# Designing a nanobody against Stage 0 sporulation protein A homolog

The target is Stage 0 sporulation protein A homolog from Bacillota, possibly a single domain of it.

Target sequence: MNIALCAAFLEEDIWESRLLAATFPQKFEITECNSPRGLLSMLELKPFSLLVIVLNGVAGLEAVRQLRQKAPDVPILWISDEDYSLFGYQYHVNRFLRRPVSDMELREAITSCLPMGKEGVENEKNCIM

Starting nanobody, numbered sequentially along the chain: EVQVVESGGGLVQPGGSLRLSCAASGFSLGDPRAIVGWYRQAPGNQHERVAIILIGGYIKYPDSVKGRFTISRDNAKNTGYLQMNSLKSEDTAVYYCAAVRLGDDPTRYWGQGTQVTVSS

Structure prediction before any mutation:
């Protein structure tokens, strides 16, 4: 299963490590997409089970808008410095979290967003906000 | 006071090898919450991450250096390393070591950089 991570350049290693810890012991591949444009291109190359967007301000808002337009069904976890929860609802993100985010909150959010192979049961497309 | 200091840069011919060192003090690279990485910047370019050891010991390289560069650390010496083989002119840059420990107030500590020049 593949998780895409889009974070600011100097935050990528921190958030990737937090994701690895939050998903342990499950085997996820985490793909770093250095920019929202890079993530948009990567969506054409391989499937993702979850998109994790850690971008502050309007850059995050614009990224989520474009990603939802291109990938209407892929779960999105959006983390930002401002309270964009209403835009999270508008763009059907599965979970929005405002910084700071505890390790427990992160683990809960990832678990609630992943569509874990349940045949005949509707996949959860919207996490609790 | 936390410091990281790079060494081992220099002039090398294409196809050659260098080993960079990152000596840490005031900070344990063996800490299970530690992240250690190598970055480079060529003139006129943005910083590029070329190797990283994440928590849990996971190691990643970008495609541009995969198979040629190897990151490692020696916890007894509190030192990180970057082995660079099959060097190309495009590897010419200032190389920086960076370390962070995850926690309530994660601070990234950068060295001052070491120049690597690959030229005939």
């Amino acid at each position: 299963m593949n998780i895409a991570l889009c974070a600011a350049f100097l935050e990528e290693d921190i958030w990737e490590s937090r994701l690895l810890a939050a998903t342990f012991p499950q085997k996820f591949e985490i793909t770093e997409c250095n920019s929202p444009r890079g993530l948009l291109s990567m969506l054409e190359l391989k499937p993702f089970s979850l998109l994790v967007i850690v971008l502050n301000g309007v850059a995050g808002l614009e990224a989520v808008r474009q990603l939802r337009q291109k990938a209407p069904d892929v779960p999105i976890l959006w983390i930002s410095d401002e309270d964009y929860s209403l835009f999270g609802y508008q763009y059907h993100v599965n979970r929005f979290l405002r910084r700071p985010v505890s390790d427990m909150e992160l683990r809960e959010a990832i678990t609630s967003c992943l569509p874990m192979g349940k045949e005949g049961v509707e996949n959860e497309k919207n996490c609790i906000m | 006071e936390v410091q990281v200091v790079e060494s081992g840069g220099g002039l090398v011919q294409p196809g050659g090898s260098l080993r960079l060192s990152c000596a840490a003090s005031g900070f344990s690279l063996g800490d299970p919450r530690a992240i250690v990485g190598w970055y480079r910047q060529a003139p006129g370019n943005q910083h590029e991450r070329v190797a990283i050891i994440l928590i849990g010991g996971y190691i990643k390289y970008p495609d541009s250096v995969k198979g040629r560069f190897t990151i490692s650390r020696d916890n007894a010496k509190n030192t990180g390393y970057l082995q660079m083989n099959s060097l190309k002119s495009e590897d010419t840059a200032v190389y920086y070591c960076a370390a962070v420990r995850l926690g309530d107030d994660p601070t990234r500590y950068w060295g001052q950089g070491t120049q690597v020049t690959v030229s005939s």

All structures and binding effects here are computed rather than measured, so even the plausible ones remain predictions.

## 1. D105E

Problem: What does lengthening an acidic side chain in the binder's CDR3, D105E, do?

Solution: It is predicted to be neutral. D105 has no lasting contact, and the longer glutamate only grazes target P100. The starting nanobody remains the working design.

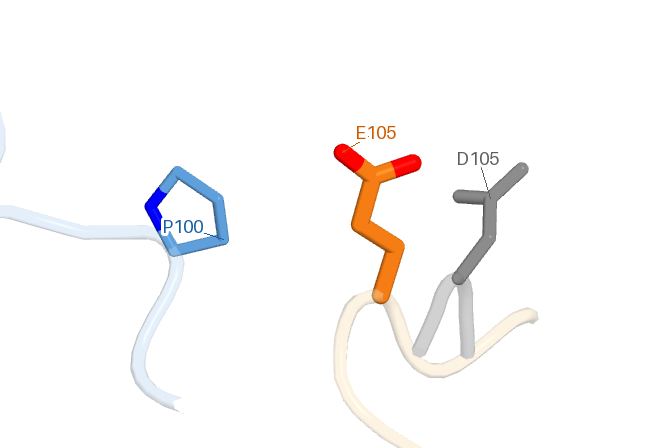
D105E near target P100, with the old binder laid onto the new pose, the old side chain gray, the new one orange and target residues blue. Dashes in these pictures mark polar contacts in a single prediction; the description keeps to bonds found in a majority of the models.

## 2. G57D and D104P

Problem: How does the binder respond to G57D in CDR2 with D104P in CDR3?

Solution: Predicted affinity is about the same. Neither position engages the target steadily, before or after, and neither mutation is kept.

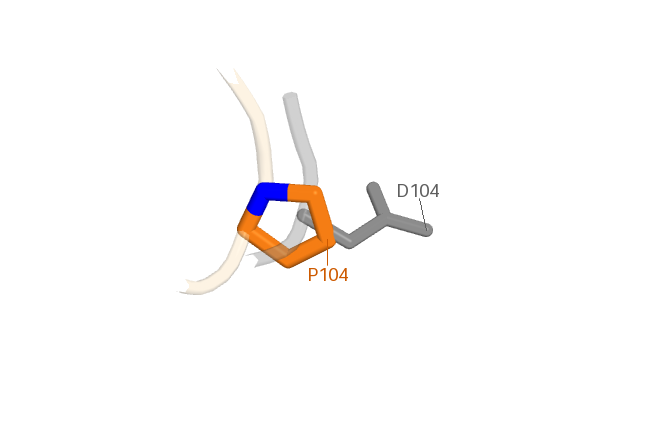
D104P, with no target residue close enough to be drawn.

## 3. G56F and Y58R

Problem: What happens when CDR2 takes both G56F and Y58R?

Solution: The modelled interaction gets much stronger. Where glycine has no stable contact, F56 lies against target L20, A21 and F24, a hydrophobic patch suited to an aromatic ring. Position 58 trades tyrosine's contact with target L20 for a salt bridge to target E16, while binder I55 now reaches that leucine. Either mutation could contribute, and both enter the working design.

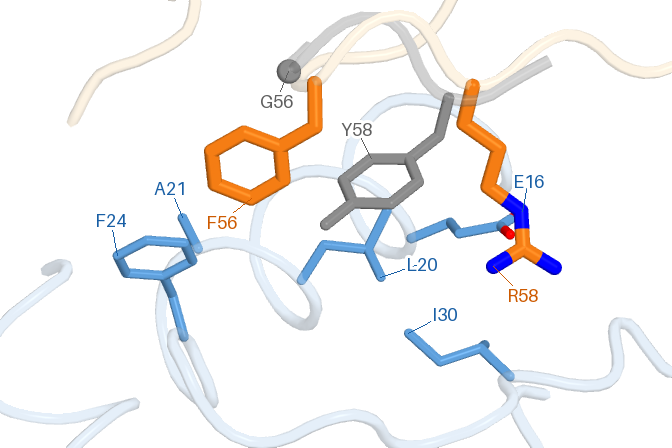
G56F and Y58R with target E16, L20, A21 and F24.

## 4. L54K and F56P

Problem: What if CDR2 receives a positive charge and a proline, L54K and F56P?

Solution: Predicted affinity decreases sharply. In the working design, L54 meets target D13 and E16, and F56 covers the hydrophobic patch. The mutant cannot be placed reliably, so blaming the missing ring is only an inference. Both mutations are dropped.

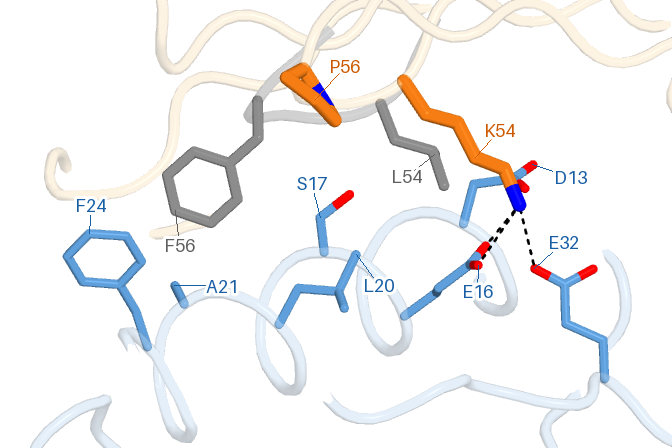
L54K and F56P with target D13, E16, L20, A21 and F24.

## 5. I55T and F56P

Problem: How does F56P fare beside a different CDR2 mutation, I55T?

Solution: This pair is a predicted loss and is set aside. P56 gives up the ring's contacts with target L20, A21 and F24. T55 merely brushes target S17 and L20, losing isoleucine's packing and the backbone hydrogen bond to that serine. Binder I35 picks up target I14, apparently too little to compensate.

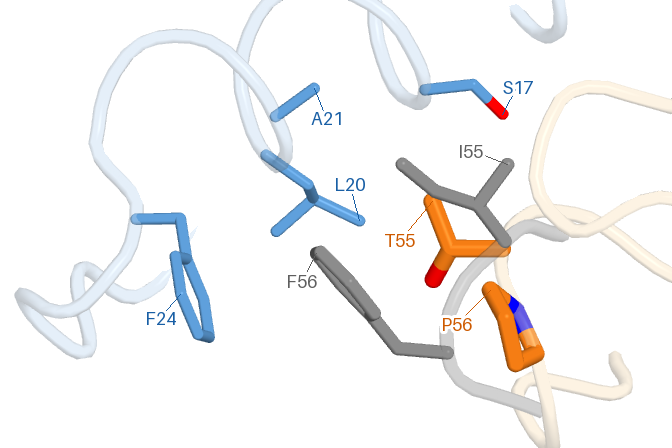
I55T and F56P with target S17, L20, A21 and F24.

## 6. L54I

Problem: Does moving a side-chain branch in CDR2, L54I, matter?

Solution: Yes, predicted affinity is higher, and L54I joins the working design. Leucine touches target D13 and E16, whereas isoleucine keeps only E16. Binder R49 gains contact with target F9, and binder I55 loses its backbone hydrogen bond to target S17. Branching nearer the backbone may reseat the loop, but the contacts do not clearly explain the gain.

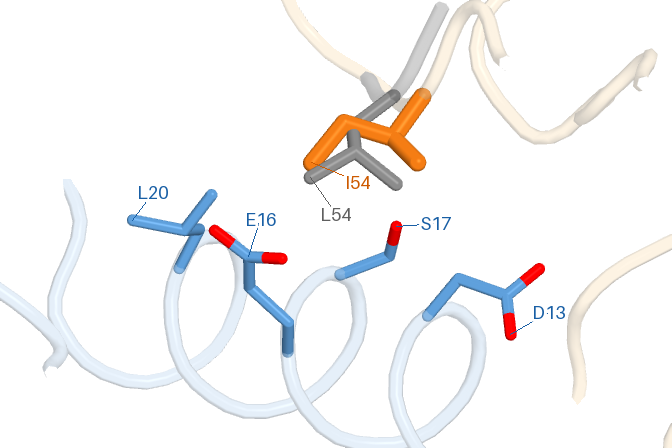
L54I with target D13, E16, S17 and L20.

## 7. R58H and G103Y

Problem: What follows from R58H in CDR2 and G103Y in CDR3?

Solution: The modelled interaction gets weaker, so neither is kept. In the working design R58 now rests on target L20, which histidine hardly reaches. Binder position 103 only skims target R18 and D103 as either glycine or tyrosine. Reduced packing at 58 may be the cost, even though binder D105 gains contact with target P100.

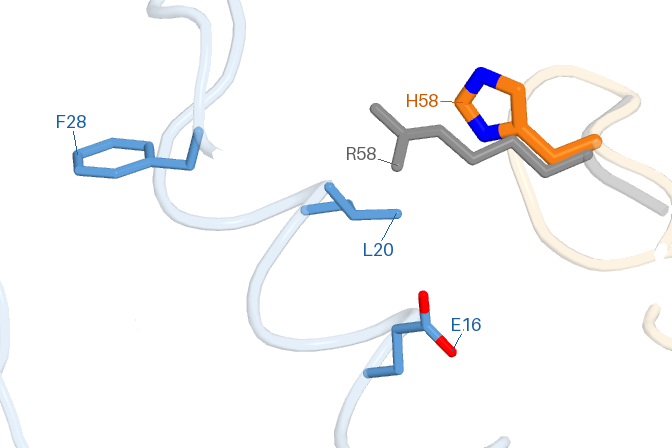
R58H with target E16, L20 and F28.

## 8. I52Y and K60R

Problem: How do two larger CDR2 side chains, from I52Y and K60R, perform?

Solution: Together they are predicted to be deleterious. Y52 retains the contact with target D13 and adds a hydrogen bond to target E32. However, K60 forms salt bridges with target E16 and E32, and arginine keeps only the first. The hydrogen bond may be a poor substitute for a charge pair. The working design stands.

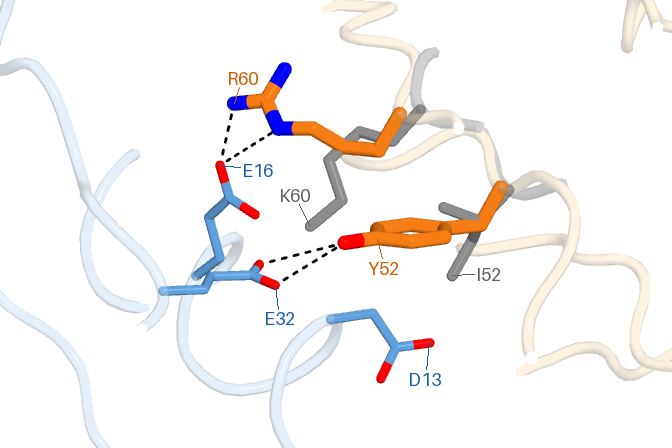
I52Y and K60R with target D13, E16 and E32.

## 9. I54L and I55S

Problem: What comes of restoring leucine in CDR2, I54L, alongside I55S?

Solution: Predicted affinity is lower, and the mutant is discarded. L54 contacts target D13, E16 and L20, but binder R49 leaves target F9. S55 makes a backbone hydrogen bond to target S17 while giving up isoleucine's packing against target L20 and A21. Since I54L undoes an earlier gain, serine's share is uncertain.

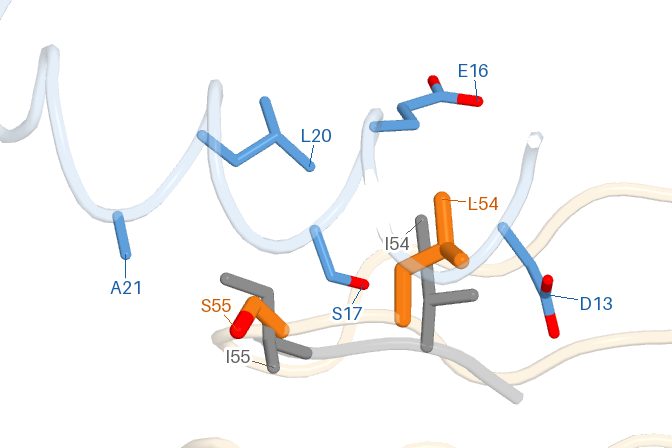
I54L and I55S with target D13, E16, S17, L20 and A21.

## 10. I54L and I55Y

Problem: And if I54L comes with an aromatic neighbour, I55Y?

Solution: The predicted loss is large. L54 meets target D13 and E16. Y55 contacts target S17 and A21, with a backbone hydrogen bond to the serine, but misses target L20. Binder F56 also loses target A21, and binder R49 loses target F9. Only position 55 differs from the previous mutant, suggesting that tyrosine's bulk disturbs the neighbouring ring. Neither mutation is kept.

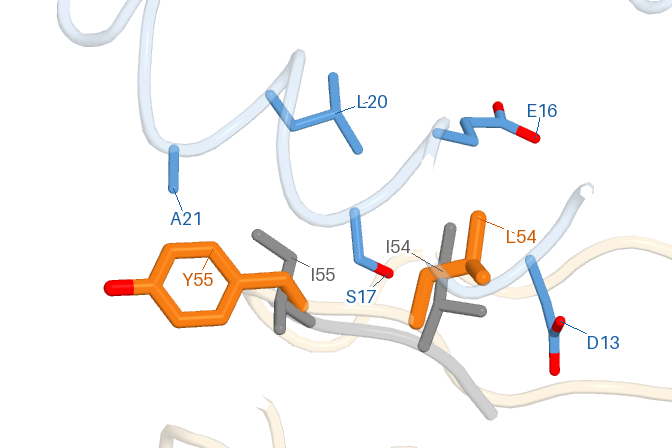
I54L and I55Y with target D13, E16, S17, L20 and A21.

## 11. V100G

Problem: What is the effect of V100G in CDR3?

Solution: The modelled interaction gets much weaker, so valine stays. V100 sits against target I14, while glycine holds no contact. New packing of binder R108 on target I14 and binder K60 on target E16 does not make up for it. Lost hydrophobic contact is the likely cause, perhaps compounded by a more flexible loop.

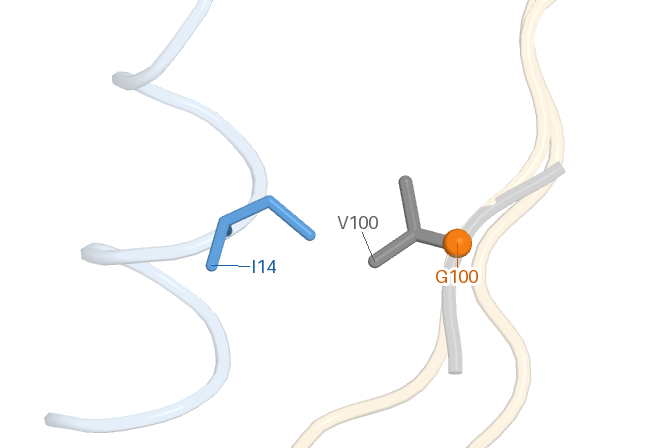
V100G with target I14.

## 12. I54V and D104N

Problem: Where do I54V in CDR2 and D104N in CDR3 take the design?

Solution: Predicted affinity is far lower. Valine loses the packing on target E16 and only grazes target D13 and S17. Binder D104 now touches target S102 and hydrogen-bonds to the backbone of target D103, close to its negative charge. Asparagine keeps the serine contact and removes the like-charge pairing, but loses the hydrogen bond. Either mutation could be responsible, and both are dropped.

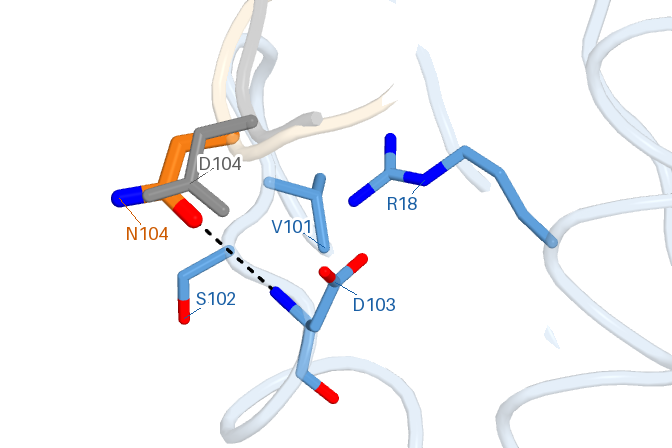
D104N with target R18, V101, S102 and D103.

## 13. I55T

Problem: What does the CDR2 mutation I55T do alone?

Solution: Predicted affinity decreases, and isoleucine is retained. Threonine touches and hydrogen-bonds to target S17 but no longer covers target L20 and A21, and binder L102 loses target S17. This isolated change suggests that nonpolar coverage is worth more here than an added hydrogen bond.

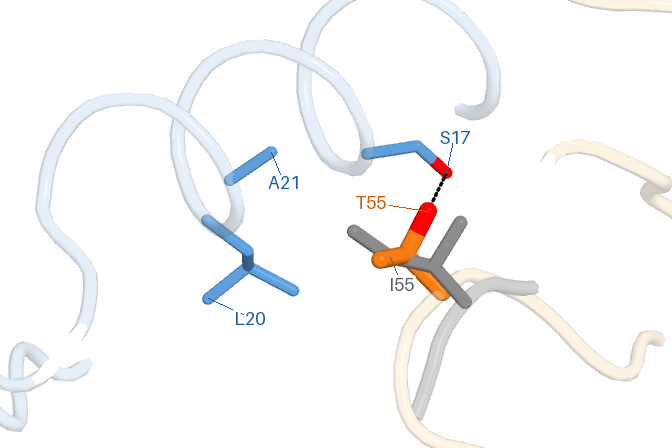
I55T with target S17, L20 and A21.

## 14. G57D and D105E

Problem: What results from combining G57D in CDR2 with D105E in CDR3?

Solution: The pair is predicted to be beneficial, and both enter the working design. Position 57 still has no steady partner, and position 105 goes from none to a faint touch on target P100. These contacts do not explain the gain. Both mutations appear in neutral mutants of the starting design, so their combination or the altered CDR2 may matter.

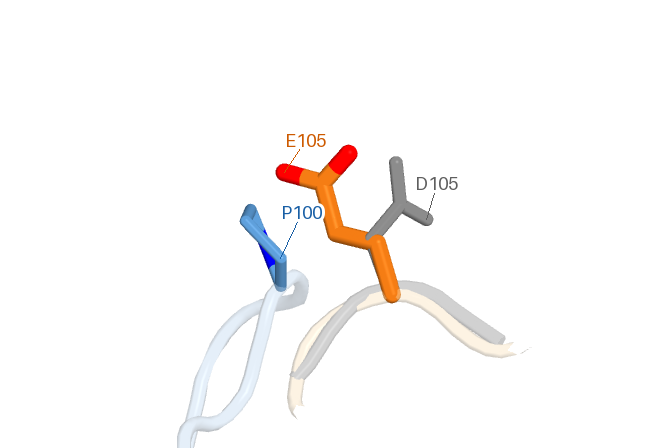
D105E with target P100.

## 15. I54L and I55V

Problem: How does CDR2 take two conservative mutations, I54L and I55V?

Solution: The modelled interaction gets weaker. L54 adds target D13 to its contacts. V55 keeps target S17 and L20 and gains a backbone hydrogen bond to the serine, but falls short of target A21. Among other shifts, binder R49 loses target F9, and target D13 exchanges a salt bridge with binder K60 for a hydrogen bond with binder Y39. The reversion alone might explain the loss, and both isoleucines stay.

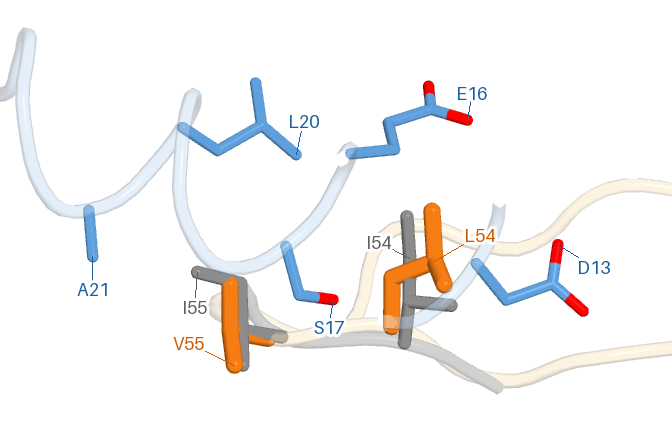
I54L and I55V with target D13, E16, S17, L20 and A21.

## 16. I35L and E105R

Problem: What about I35L in CDR1 with a charge reversal in CDR3, E105R?

Solution: Predicted affinity is essentially unchanged. Glancing contacts become firmer, with L35 against target I14 and S17 and R105 against target P100. More contact evidently need not bring a predicted gain, and the working design stays as it is.

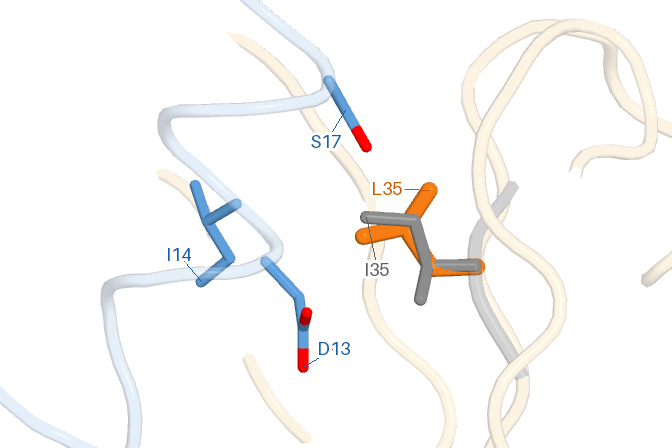
I35L with target D13, I14 and S17.

## 17. I54M and R108S

Problem: What do I54M in CDR2 and R108S in CDR3 produce?

Solution: They give a large predicted loss and are not kept. Methionine retains target E16 and adds target S17. Serine loses arginine's hydrogen bond to the backbone of target L10 and only brushes target I14. Binder Y39 and R49 both leave target F9, and target D13 again swaps binder K60 for binder Y39. The missing backbone bond is a plausible cause, though neither mutation is tested alone.

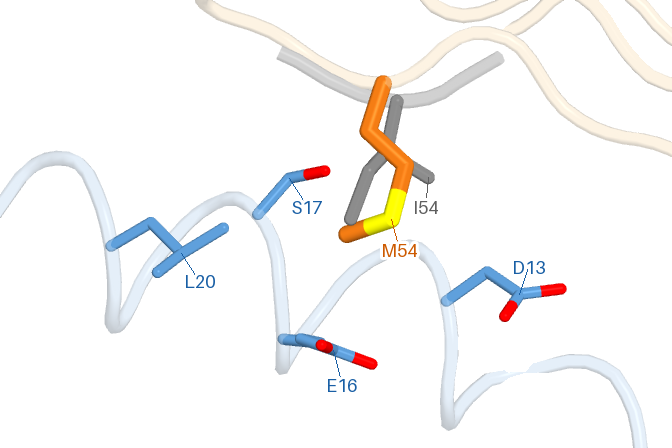
I54M with target D13, E16, S17 and L20.

## What this target wants from a binder

The best design is mutant 14, carrying L54I, G56F, G57D, Y58R and D105E. Its predicted affinity is far higher than the starting nanobody's, and its interface is modelled with confidence.

Final sequence: EVQVVESGGGLVQPGGSLRLSCAASGFSLGDPRAIVGWYRQAPGNQHERVAIIIIFDRIKYPDSVKGRFTISRDNAKNTGYLQMNSLKSEDTAVYYCAAVRLGDEPTRYWGQGTQVTVSS

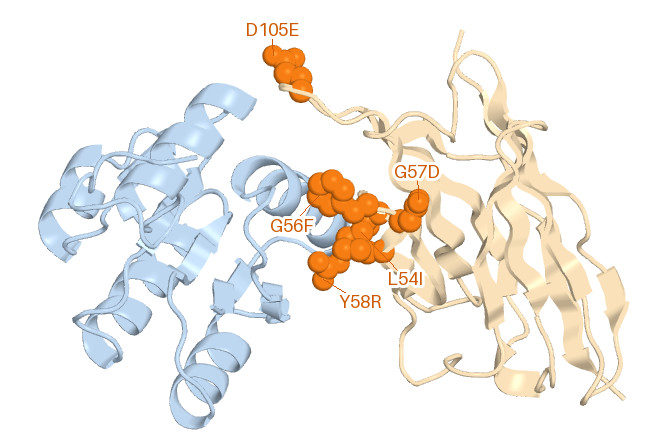
The final complex, with the target pale blue, the binder pale orange and side chains that differ from the start as orange spheres.

The predictions favor hydrophobic side chains fitted along the target's helical face. Binder I55 and the aromatic F56 together cover target L20, A21 and F24, while binder V100, L102 and P106 meet target I14. Isoleucine is the preferred shape at binder position 54, against target E16. Framework residues Y39, H47 and W110 cover target F9 and L10, although no mutant tests them.

Around this core, the models favor positive partners for target D13, E16 and E32, supplied by binder R49 and K60. They also keep a long arginine at binder position 58, over target L20, and hydrogen bonds from binder R108 and D104 to the target backbone. Binder D57 and E105 help as a pair, for reasons that remain unclear.

The predictions argue against removing the side chain at binder position 100 or placing a small polar or bulky aromatic residue at 55. Proline at 56 and serine at 108 also look unfavorable, though each appears only in double mutants. Overall, preserving packing and salt bridges is favored over trading them for an extra hydrogen bond.